The target is a prophage protein from Gammaproteobacteria, possibly a single domain of it.

Target sequence: MIVPVDVNRDEHGYWTHPALTRSGCETPAELCYWLRTHGLECFVMTMRDEATEAFAAGFTDEAPDARGWLLEPPDNDGWFLGSVHDTSDGPVCYWFRNTTKA

Starting nanobody (both chains are numbered sequentially): QVQLVESGGGLVQVGGSLRLSCVVSGSIADVGAMGWYRQAPGKRREMVADIFASGSTKYAGSVKGRFTISRDNAKKTSYLQMNNVKPEDTGVYYCRLNILENYWGQGTQVTVSS

Backbone model:
């Protein structure tokens, strides 16, 4: 069972849950299979959509990273952070939640 | 490859009902959140409803009590039941699958007429 752990975002605001790092997943299909076998659902949020002002400020500074992003889960019901990482469209985070209450 | 296909849009009278469906192709649908978003001309796309893989739901305040989202994981399908529709519900309705990224359908037009 994968559980919440302390989040320690790096100097750019990024972080990955150790269990996800150890998974070795490289493709979307692998990651979805990993989520399913661990009884996890995922919710993706983008900095562009969730922190529009901070995201826009990052572009003007020419160093768009996740530092200005105050992370909020989709709701207050069992979500824990899976990752905060960079993509070609800006920072993205994964929220994980156990689909079967254990 | 993930593909989302909406159906059920069309013309509906004020106070009427309409049911939208979205079928997801691909192997990843059962761990993701399914949702419906809408966009009126000249406005930003807005969330209408989300249903999570666990079955829990979230609604925009403007539709709460009138719209119901549901899902059938075996059919990889989400449904939006729209009841007591109002003119402000007019717009293009987009199906969305949220998992590792957001996947969108092409949209289906809903037009509420008096």
């Amino acid at each position: 069972m994968i559980v919440p752990v302390d989040v320690n975002r790096d100097e750019h605001g990024y972080w990955t849950h150790p269990a996800l790092t150890r998974s070795g997943c490289e493709t979307p299909a692998e990651l979805c299979y990993w989520l399913r076998t661990h009884g996890l659902e995922c919710f993706v949020m983008t900095m562009r959509d969730e922190a529009t002002e901070a995201f826009a400020a990052g572009f003007t500074d020419e160093a768009p990273d996740a530092r200005g992003w105050l992370l909020e889960p989709p709701d207050n019901d069992g979500w824990f952070l899976g990752s905060v990482h960079d993509t070609s469209d800006g920072p993205v985070c994964y929220w994980f939640r156990n689909t079967t209450k254990a | 490859q993930v593909q989302l296909v909406e159906s059920g849009g069309g013309l509906v009278q004020v106070g009427g009902s309409l049911r939208l469906s979205c079928v997801v192709s691909g192997s990843i649908a059962d761990v993701g959140a399914m949702g419906w978003y809408r966009q009126a001309p000249g406005k930003r796309r807005e969330m209408v409803a989300d249903i999570f893989a666990s079955g829990s739901t979230k609604y925009a305040g403007s539709v709460k009590g009138r719209f119901t989202i549901s899902r059938d994981n075996a059919k990889k399908t989400s449904y939006l039941q729209m009841n007591n529709v109002k003119p402000e519900d007019t717009g293009v309705y987009y199906c969305r699958l949220n998992i590792l990224e957001n996947y969108w359908g092409q949209g289906t037009q809903v037009t509420v007429s008096s």

All structures and effects described here come from computational prediction, not from measurement.

## Variant 1

How does the starting nanobody respond to M34L/S56R/E101G?

Result: It ranks worse, so the starting design stays. In CDR2, Ser56 hydrogen-bonds to the target's Arg97. Arg56 instead forms salt bridges with the target's Glu41 and Asp77, but sits close to Arg97, where positive charges may repel. The binder's Ser54 also loses its bond to Arg97, and Val31 its backbone bond to target Cys42. Positions 34 and 101 make little or no contact, but their effects cannot be separated from that of Arg56.

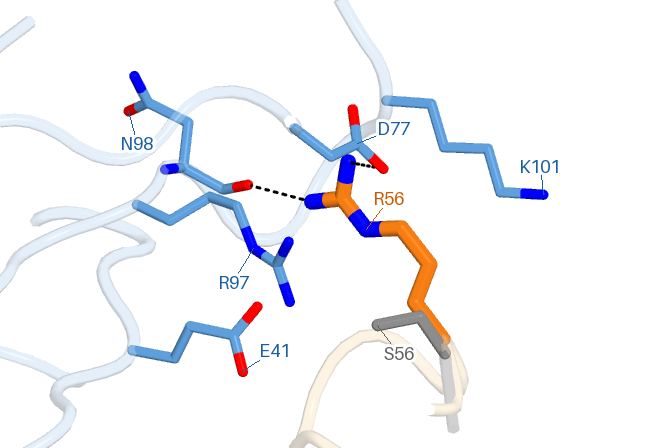
S56R is shown with target Glu41, Asp77 and Arg97, with the old side chain gray, the new one orange and target residues blue. The close-ups each come from a single predicted structure, whose polar contacts are dashed; the text follows the consensus of the predictions, so the two can differ.

## Variant 2

What does F52Y/L100F do to the starting design?

Result: Predicted binding is essentially unchanged, and neither mutation is kept. Tyr52 in CDR2 lies against the target's Phe43, Pro74 and Trp79, just as Phe52 does. In CDR3, Leu100 contacts target Pro28, Leu31, Cys32 and Tyr94, and the larger Phe100 adds Leu35 and Cys42. However, the binder's Ile99 loses Cys32 and Leu35, so hydrophobic contact may simply be redistributed.

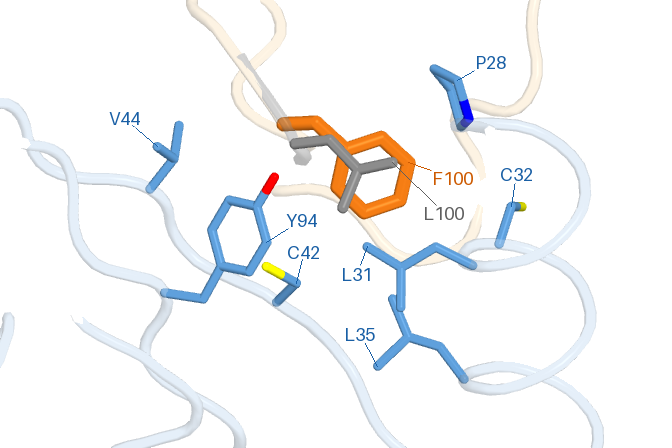
L100F is shown with target Pro28, Leu31, Cys32, Leu35, Cys42 and Tyr94.

## Variant 3

How does V31Q, in CDR1, compare with the starting design?

Result: It ranks far better and becomes the best design so far. Val31 rests against the target's Arg36 and shares a backbone hydrogen bond with Cys42. Gln31 gives up that bond but keeps the packing, and hydrogen-bonds to both Arg36 and the backbone of Cys32. Its long, polar side chain probably helps anchor the loop to this target helix.

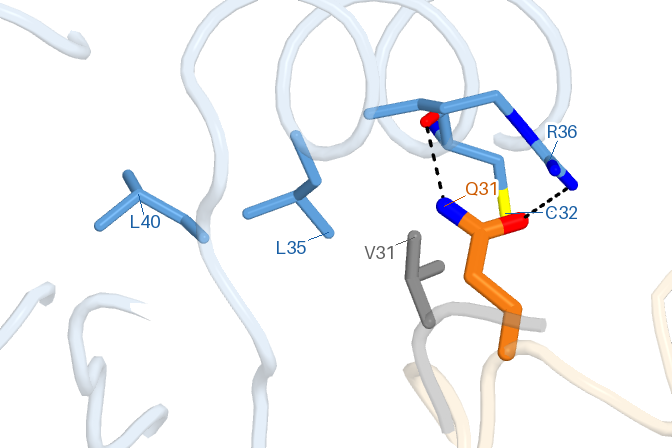
V31Q is shown with target Cys32, Leu35 and Arg36.

## Variant 4

With Gln31 in place, what is the effect of A33G/D50G/K58N?

Result: Predicted binding is greatly reduced, and the mutations are dropped. Ala33 in CDR1 sits against the target's Phe43, and Asp50 in CDR2 grazes it. Neither glycine holds a steady contact. The shorter Asn58 also loses the hydrogen bond from Lys58 to the backbone of target Pro74. These losses, or the added flexibility of two glycines, could each contribute.

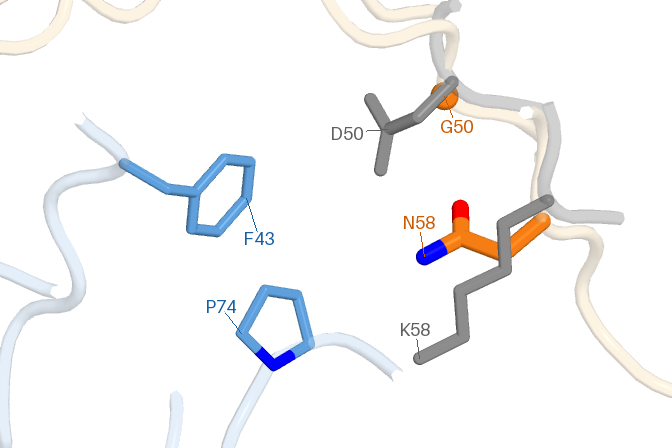
K58N and D50G are shown with target Phe43 and Pro74.

## Variant 5

What happens with A33P/D50E?

Result: The calculation strongly disfavors the pair, so it is discarded. No reliable binding arrangement emerges, leaving no new contacts to interpret. Both original residues face the target's Phe43. Proline might distort CDR1, or the longer glutamate might crowd the aromatic ring, but this variant cannot tell us which, if either, matters.

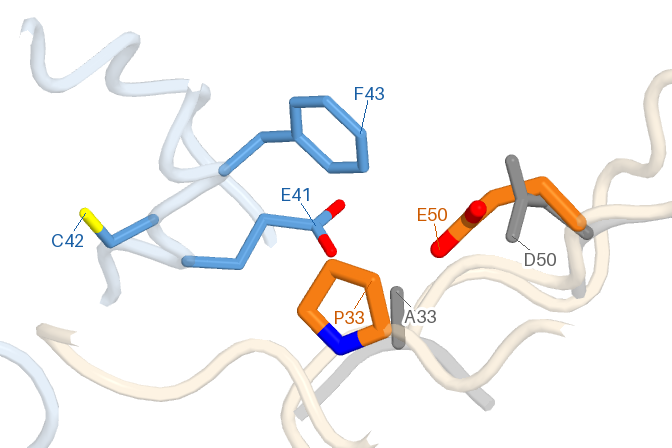
A33P and D50E are shown with target Glu41, Cys42 and Phe43.

## Variant 6

Does N102F, in CDR3, alter predicted binding?

Result: The variant ranks about level with the best design so far and is not adopted. Asn102 only brushes the target's Val44, whereas Phe102 lies against Val44 and Thr46. Extra contact at this apparently peripheral site seems to count for little.

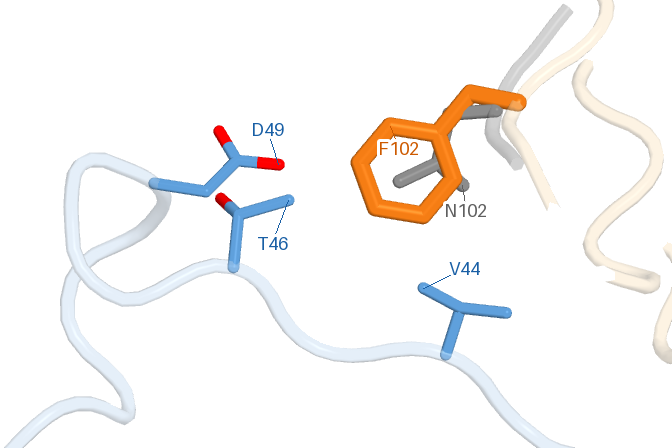
N102F is shown with target Val44, Thr46 and Asp49.

## Variant 7

How does D30L, in CDR1, fare?

Result: It is predicted to weaken binding, so Asp30 stays. Asp30 forms a salt bridge with the target's Arg36, while Leu30 finds no steady partner. The neighboring binder residue Gln31 also loses its hydrogen bonds to Cys32 and Arg36, so the cost may come from unsettling the loop.

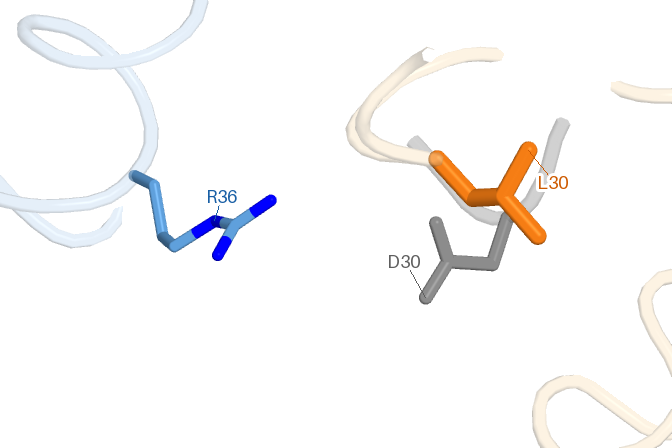
D30L is shown with target Arg36.

## Variant 8

What is the outcome of D50Y/L100S?

Result: The pair ranks worse and is set aside. Tyr50 makes fuller contact with the target's Phe43 than Asp50 does. Ser100 keeps target Pro28 and Leu31 and hydrogen-bonds to the Pro28 backbone, but loses Cys32 and Tyr94. Serine may cover this hydrophobic patch too thinly, although the bulky Tyr50 could equally be responsible.

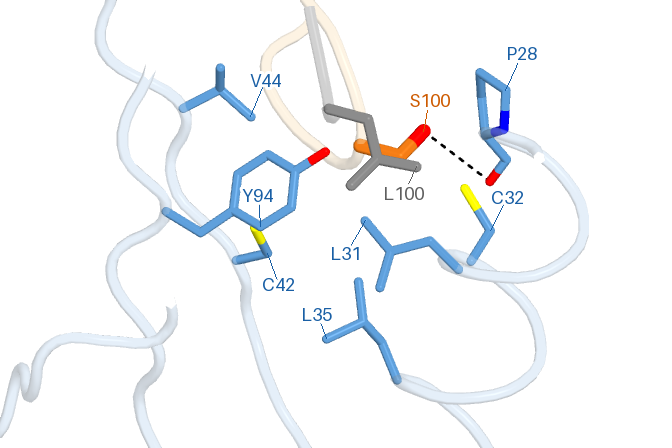
L100S is shown with target Pro28, Leu31, Cys32 and Tyr94.

## Variant 9

What follows when position 30 takes serine, in D30S?

Result: Predicted binding is about the same, and Asp30 is retained. Like leucine, Ser30 loses the salt bridge with the target's Arg36, but here the hydrogen bonds of the binder's Gln31 survive. This suggests that the salt bridge is dispensable and that leucine's penalty comes from its effect on the loop.

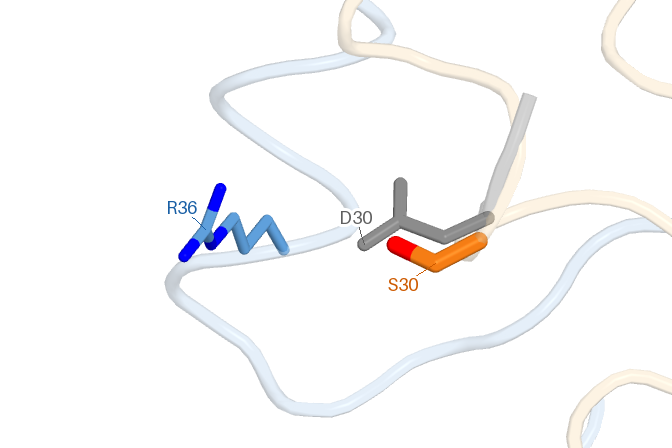
D30S is shown with target Arg36.

## Variant 10

How does the calculation treat N98F, in CDR3?

Result: The mutation ranks far worse and is not kept. The binder's Asn98 nestles against target Phe43 and Val44 and hydrogen-bonds to the Val44 backbone. With Phe98, the complex cannot be modelled with confidence. Phenylalanine's side chain cannot make that bond and is probably too bulky for the space.

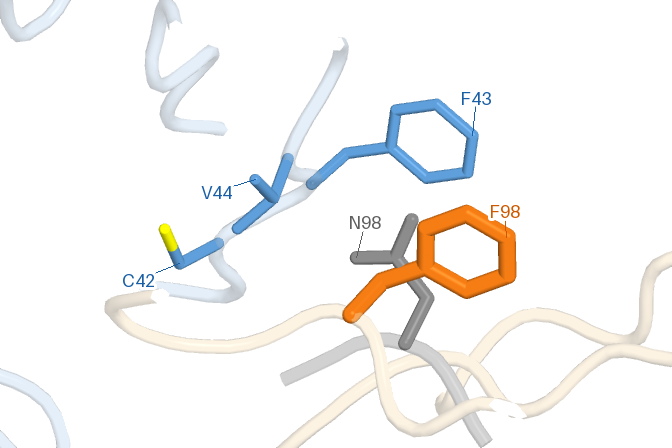
N98F is shown with target Cys42, Phe43 and Val44.

## Variant 11

What does N102V do?

Result: Predicted binding is reduced, so Asn102 remains. Both asparagine and valine make only glancing contact with the target's Val44. The contacts do not explain the decline, and hydrophobicity alone is an unlikely cause, since phenylalanine is tolerated here.

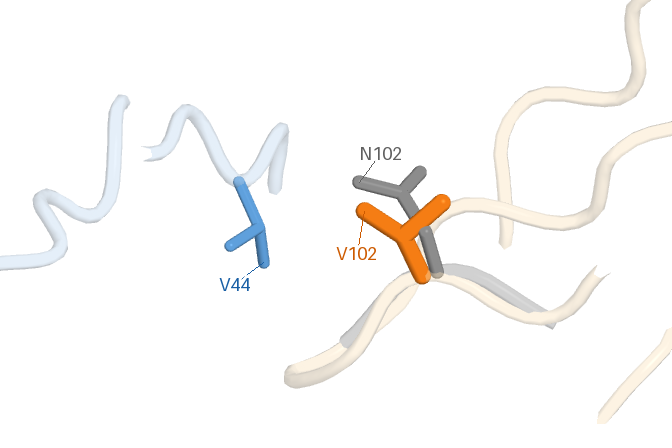
N102V is shown with target Val44.

## Variant 12

How does S54R/L100T compare with the Gln31 design?

Result: The calculation favors it, and both mutations join Gln31 in the best design so far. In CDR2, Ser54 hydrogen-bonds to the target's Glu41 and Arg97. Arg54 instead reaches target Asp77 for a salt bridge and bonds to the backbone of target Asn98, while lying against Arg97 despite their like charges.

Thr100 keeps only target Leu31 and Tyr94, but the binder's Ile99 gains a backbone hydrogen bond with Val44. The smaller residue may let CDR3 settle against that target strand. Neither mutation is tested alone, so the credit belongs to the pair.

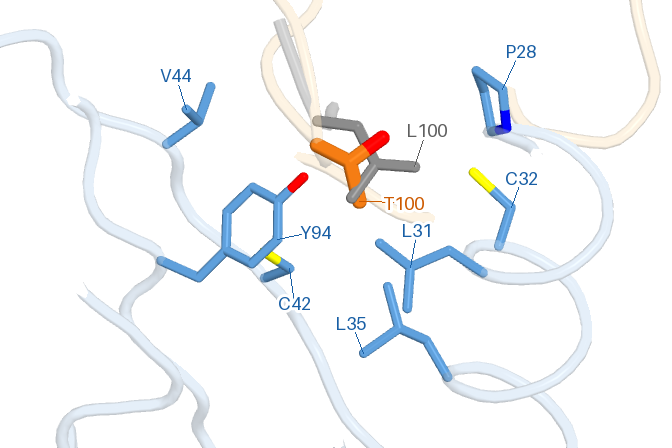
L100T is shown with target Pro28, Leu31, Cys32, Val44 and Tyr94.

## Variant 13

Now that Arg54 and Thr100 are present, what does N102F do?

Result: The ranking hardly moves, and Asn102 stays. Phe102 again lies against the target's Val44 and Thr46, and the binder's Asn98 gains contact with Val44. Meanwhile, Ile99 loses its backbone bond to Val44 and Thr100 loses target Tyr94. Gains and losses plausibly cancel.

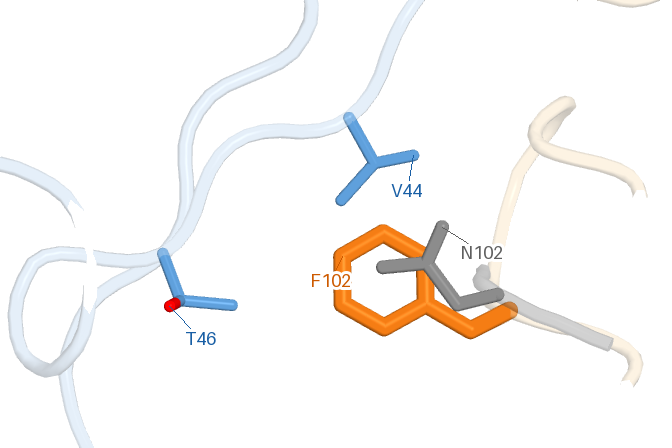
N102F is shown with target Val44 and Thr46.

## Variant 14

What is the combined effect of Q31V/F52Y/S56D?

Result: The set is predicted to improve binding, and all three mutations enter the best design so far. Ser56 by now only skims the target's Asp75, whereas Asp56 forms a salt bridge with Arg97 and a hydrogen bond with Asn76. Tyr52 keeps target Phe43 and Trp79 and trades Pro74 for Asn76. The binder's Arg54 loses its salt bridge with Asp77 but gains a backbone bond to Glu41.

Val31 gives up glutamine's hydrogen bonds, packs against target Cys32, Leu35 and Arg36, and restores the backbone bond with Cys42. The binder's Ile28 gains Tyr33 and Arg36. Since glutamine ranks far above valine in variant 3, either the preference depends on context or the other mutations outweigh a cost here.

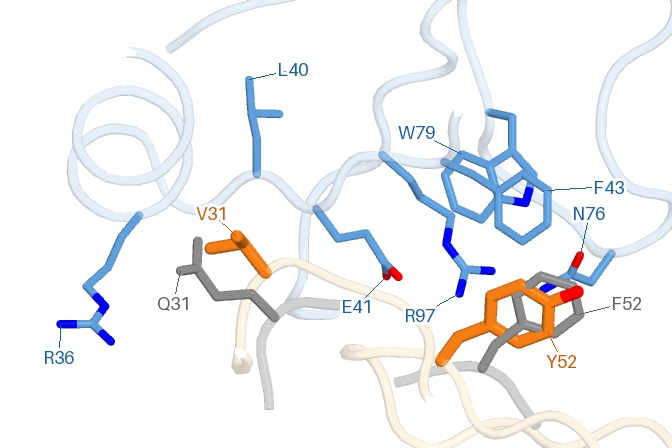
F52Y and Q31V are shown with target Arg36, Phe43, Asn76 and Trp79.

## Variant 15

How does this design respond to G32L, in CDR1?

Result: Predicted binding is sharply reduced, so the glycine stays. The binder's Gly32 has only slight contact with target Cys42. Leu32 reaches target Cys32, but the binder's Ile28 loses Tyr33 and Arg36, and Ile99 loses its backbone bond to Val44. A bulky side chain here probably displaces parts of both CDR1 and CDR3.

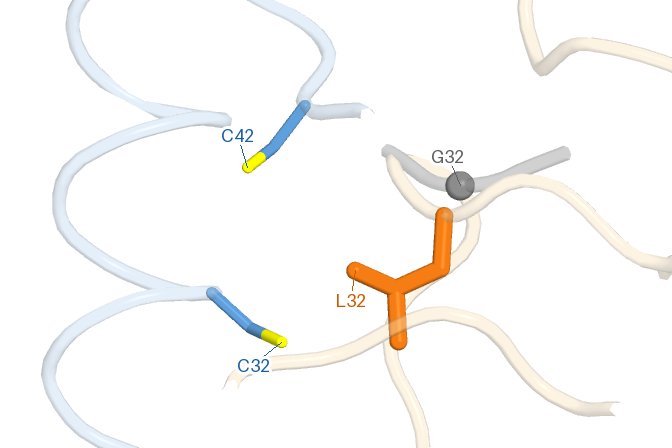
G32L is shown with target Cys32 and Cys42.

## Variant 16

What is the effect of D56N?

Result: The variant ranks far worse, and Asp56 is retained. Asn56 hydrogen-bonds to the target's Asp75 and Arg97, but loses the Asn76 bond and, being neutral, cannot form the salt bridge. The binder's Ile28 and Val31 also lose some packing, while Arg54 regains target Asp77 without making up the difference. Because asparagine and aspartate are similar in size, the negative charge is probably what matters.

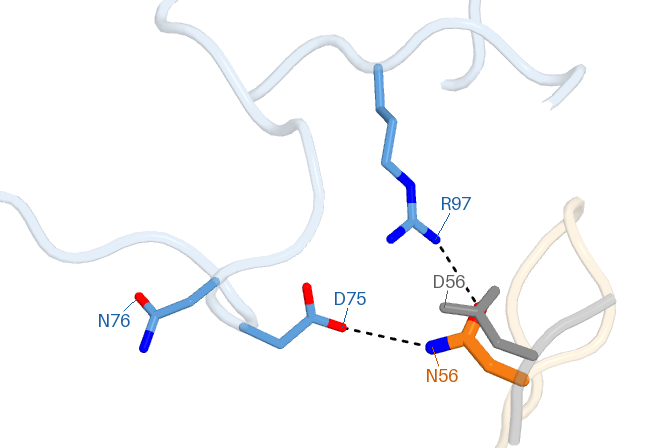
D56N is shown with target Asp75, Asn76 and Arg97.

## Variant 17

What happens with D56E/E101L?

Result: The pair is strongly disfavored by the calculation and is not adopted. No dependable structure of the complex is obtained. Glu56 keeps the charge but may be too long to bridge the target's Asn76 and Arg97 as Asp56 does. Leu101 replaces a CDR3 glutamate that only grazes target Pro28 and Val44, and it could also be the cause.

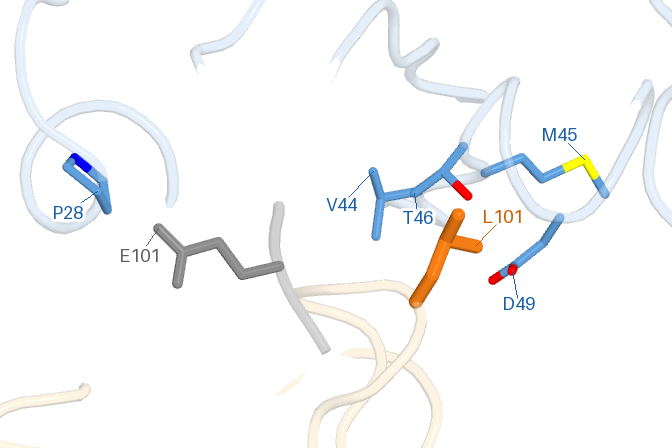
E101L is shown with the variant laid onto the earlier design's pose, near target Pro28, Val44 and Thr46.

## What the predictions favor

The best design overall is variant 14, which has a confidently predicted interface and ranks far better than the start. It carries F52Y/S54R/S56D/L100T, with position 31 back at valine.

Final sequence: QVQLVESGGGLVQVGGSLRLSCVVSGSIADVGAMGWYRQAPGKRREMVADIYARGDTKYAGSVKGRFTISRDNAKKTSYLQMNNVKPEDTGVYYCRLNITENYWGQGTQVTVSS

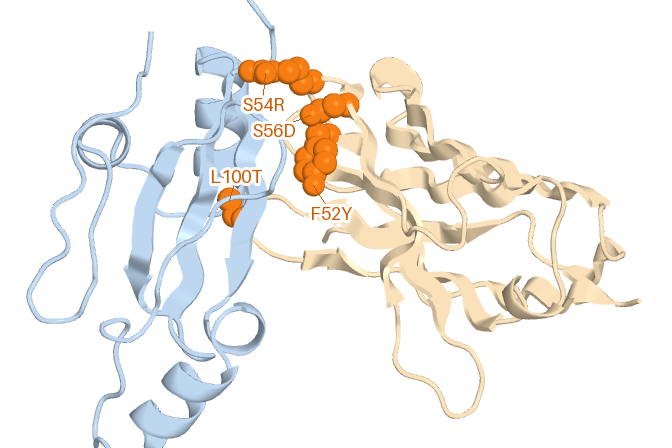
The final complex is shown with the target pale blue, the binder pale orange and side chains that differ from the start as orange spheres.

In CDR1, the predictions favor hydrophobic Ile28 and Val31 against the target helix bearing Cys32 and Arg36, although hydrogen-bonding Gln31 is strongly favored in the starting context. Position 30 accepts aspartate or serine, and position 32 is best left as glycine.

Around the target's Phe43, they favor keeping the binder's small Ala33 and Asp50, with an aromatic ring at 52. The clearest charge preference is for Asp56 opposite target Arg97. The long, polar Arg54 lies alongside, and Lys58 pairs with target Asp75.

In CDR3, the binder's compact Asn98 and the backbone of Ile99 hydrogen-bond to target Val44, while Thr100 covers Leu31 and Tyr94. Aromatic bulk at 102 brings no predicted gain.

The single mutations to avoid are leucine at 30 or 32, phenylalanine at 98, valine at 102 and the neutral asparagine at 56. Changes at 33 and 50, and arginine or glutamate at 56, are disfavored in the combinations tried, but their individual effects remain uncertain.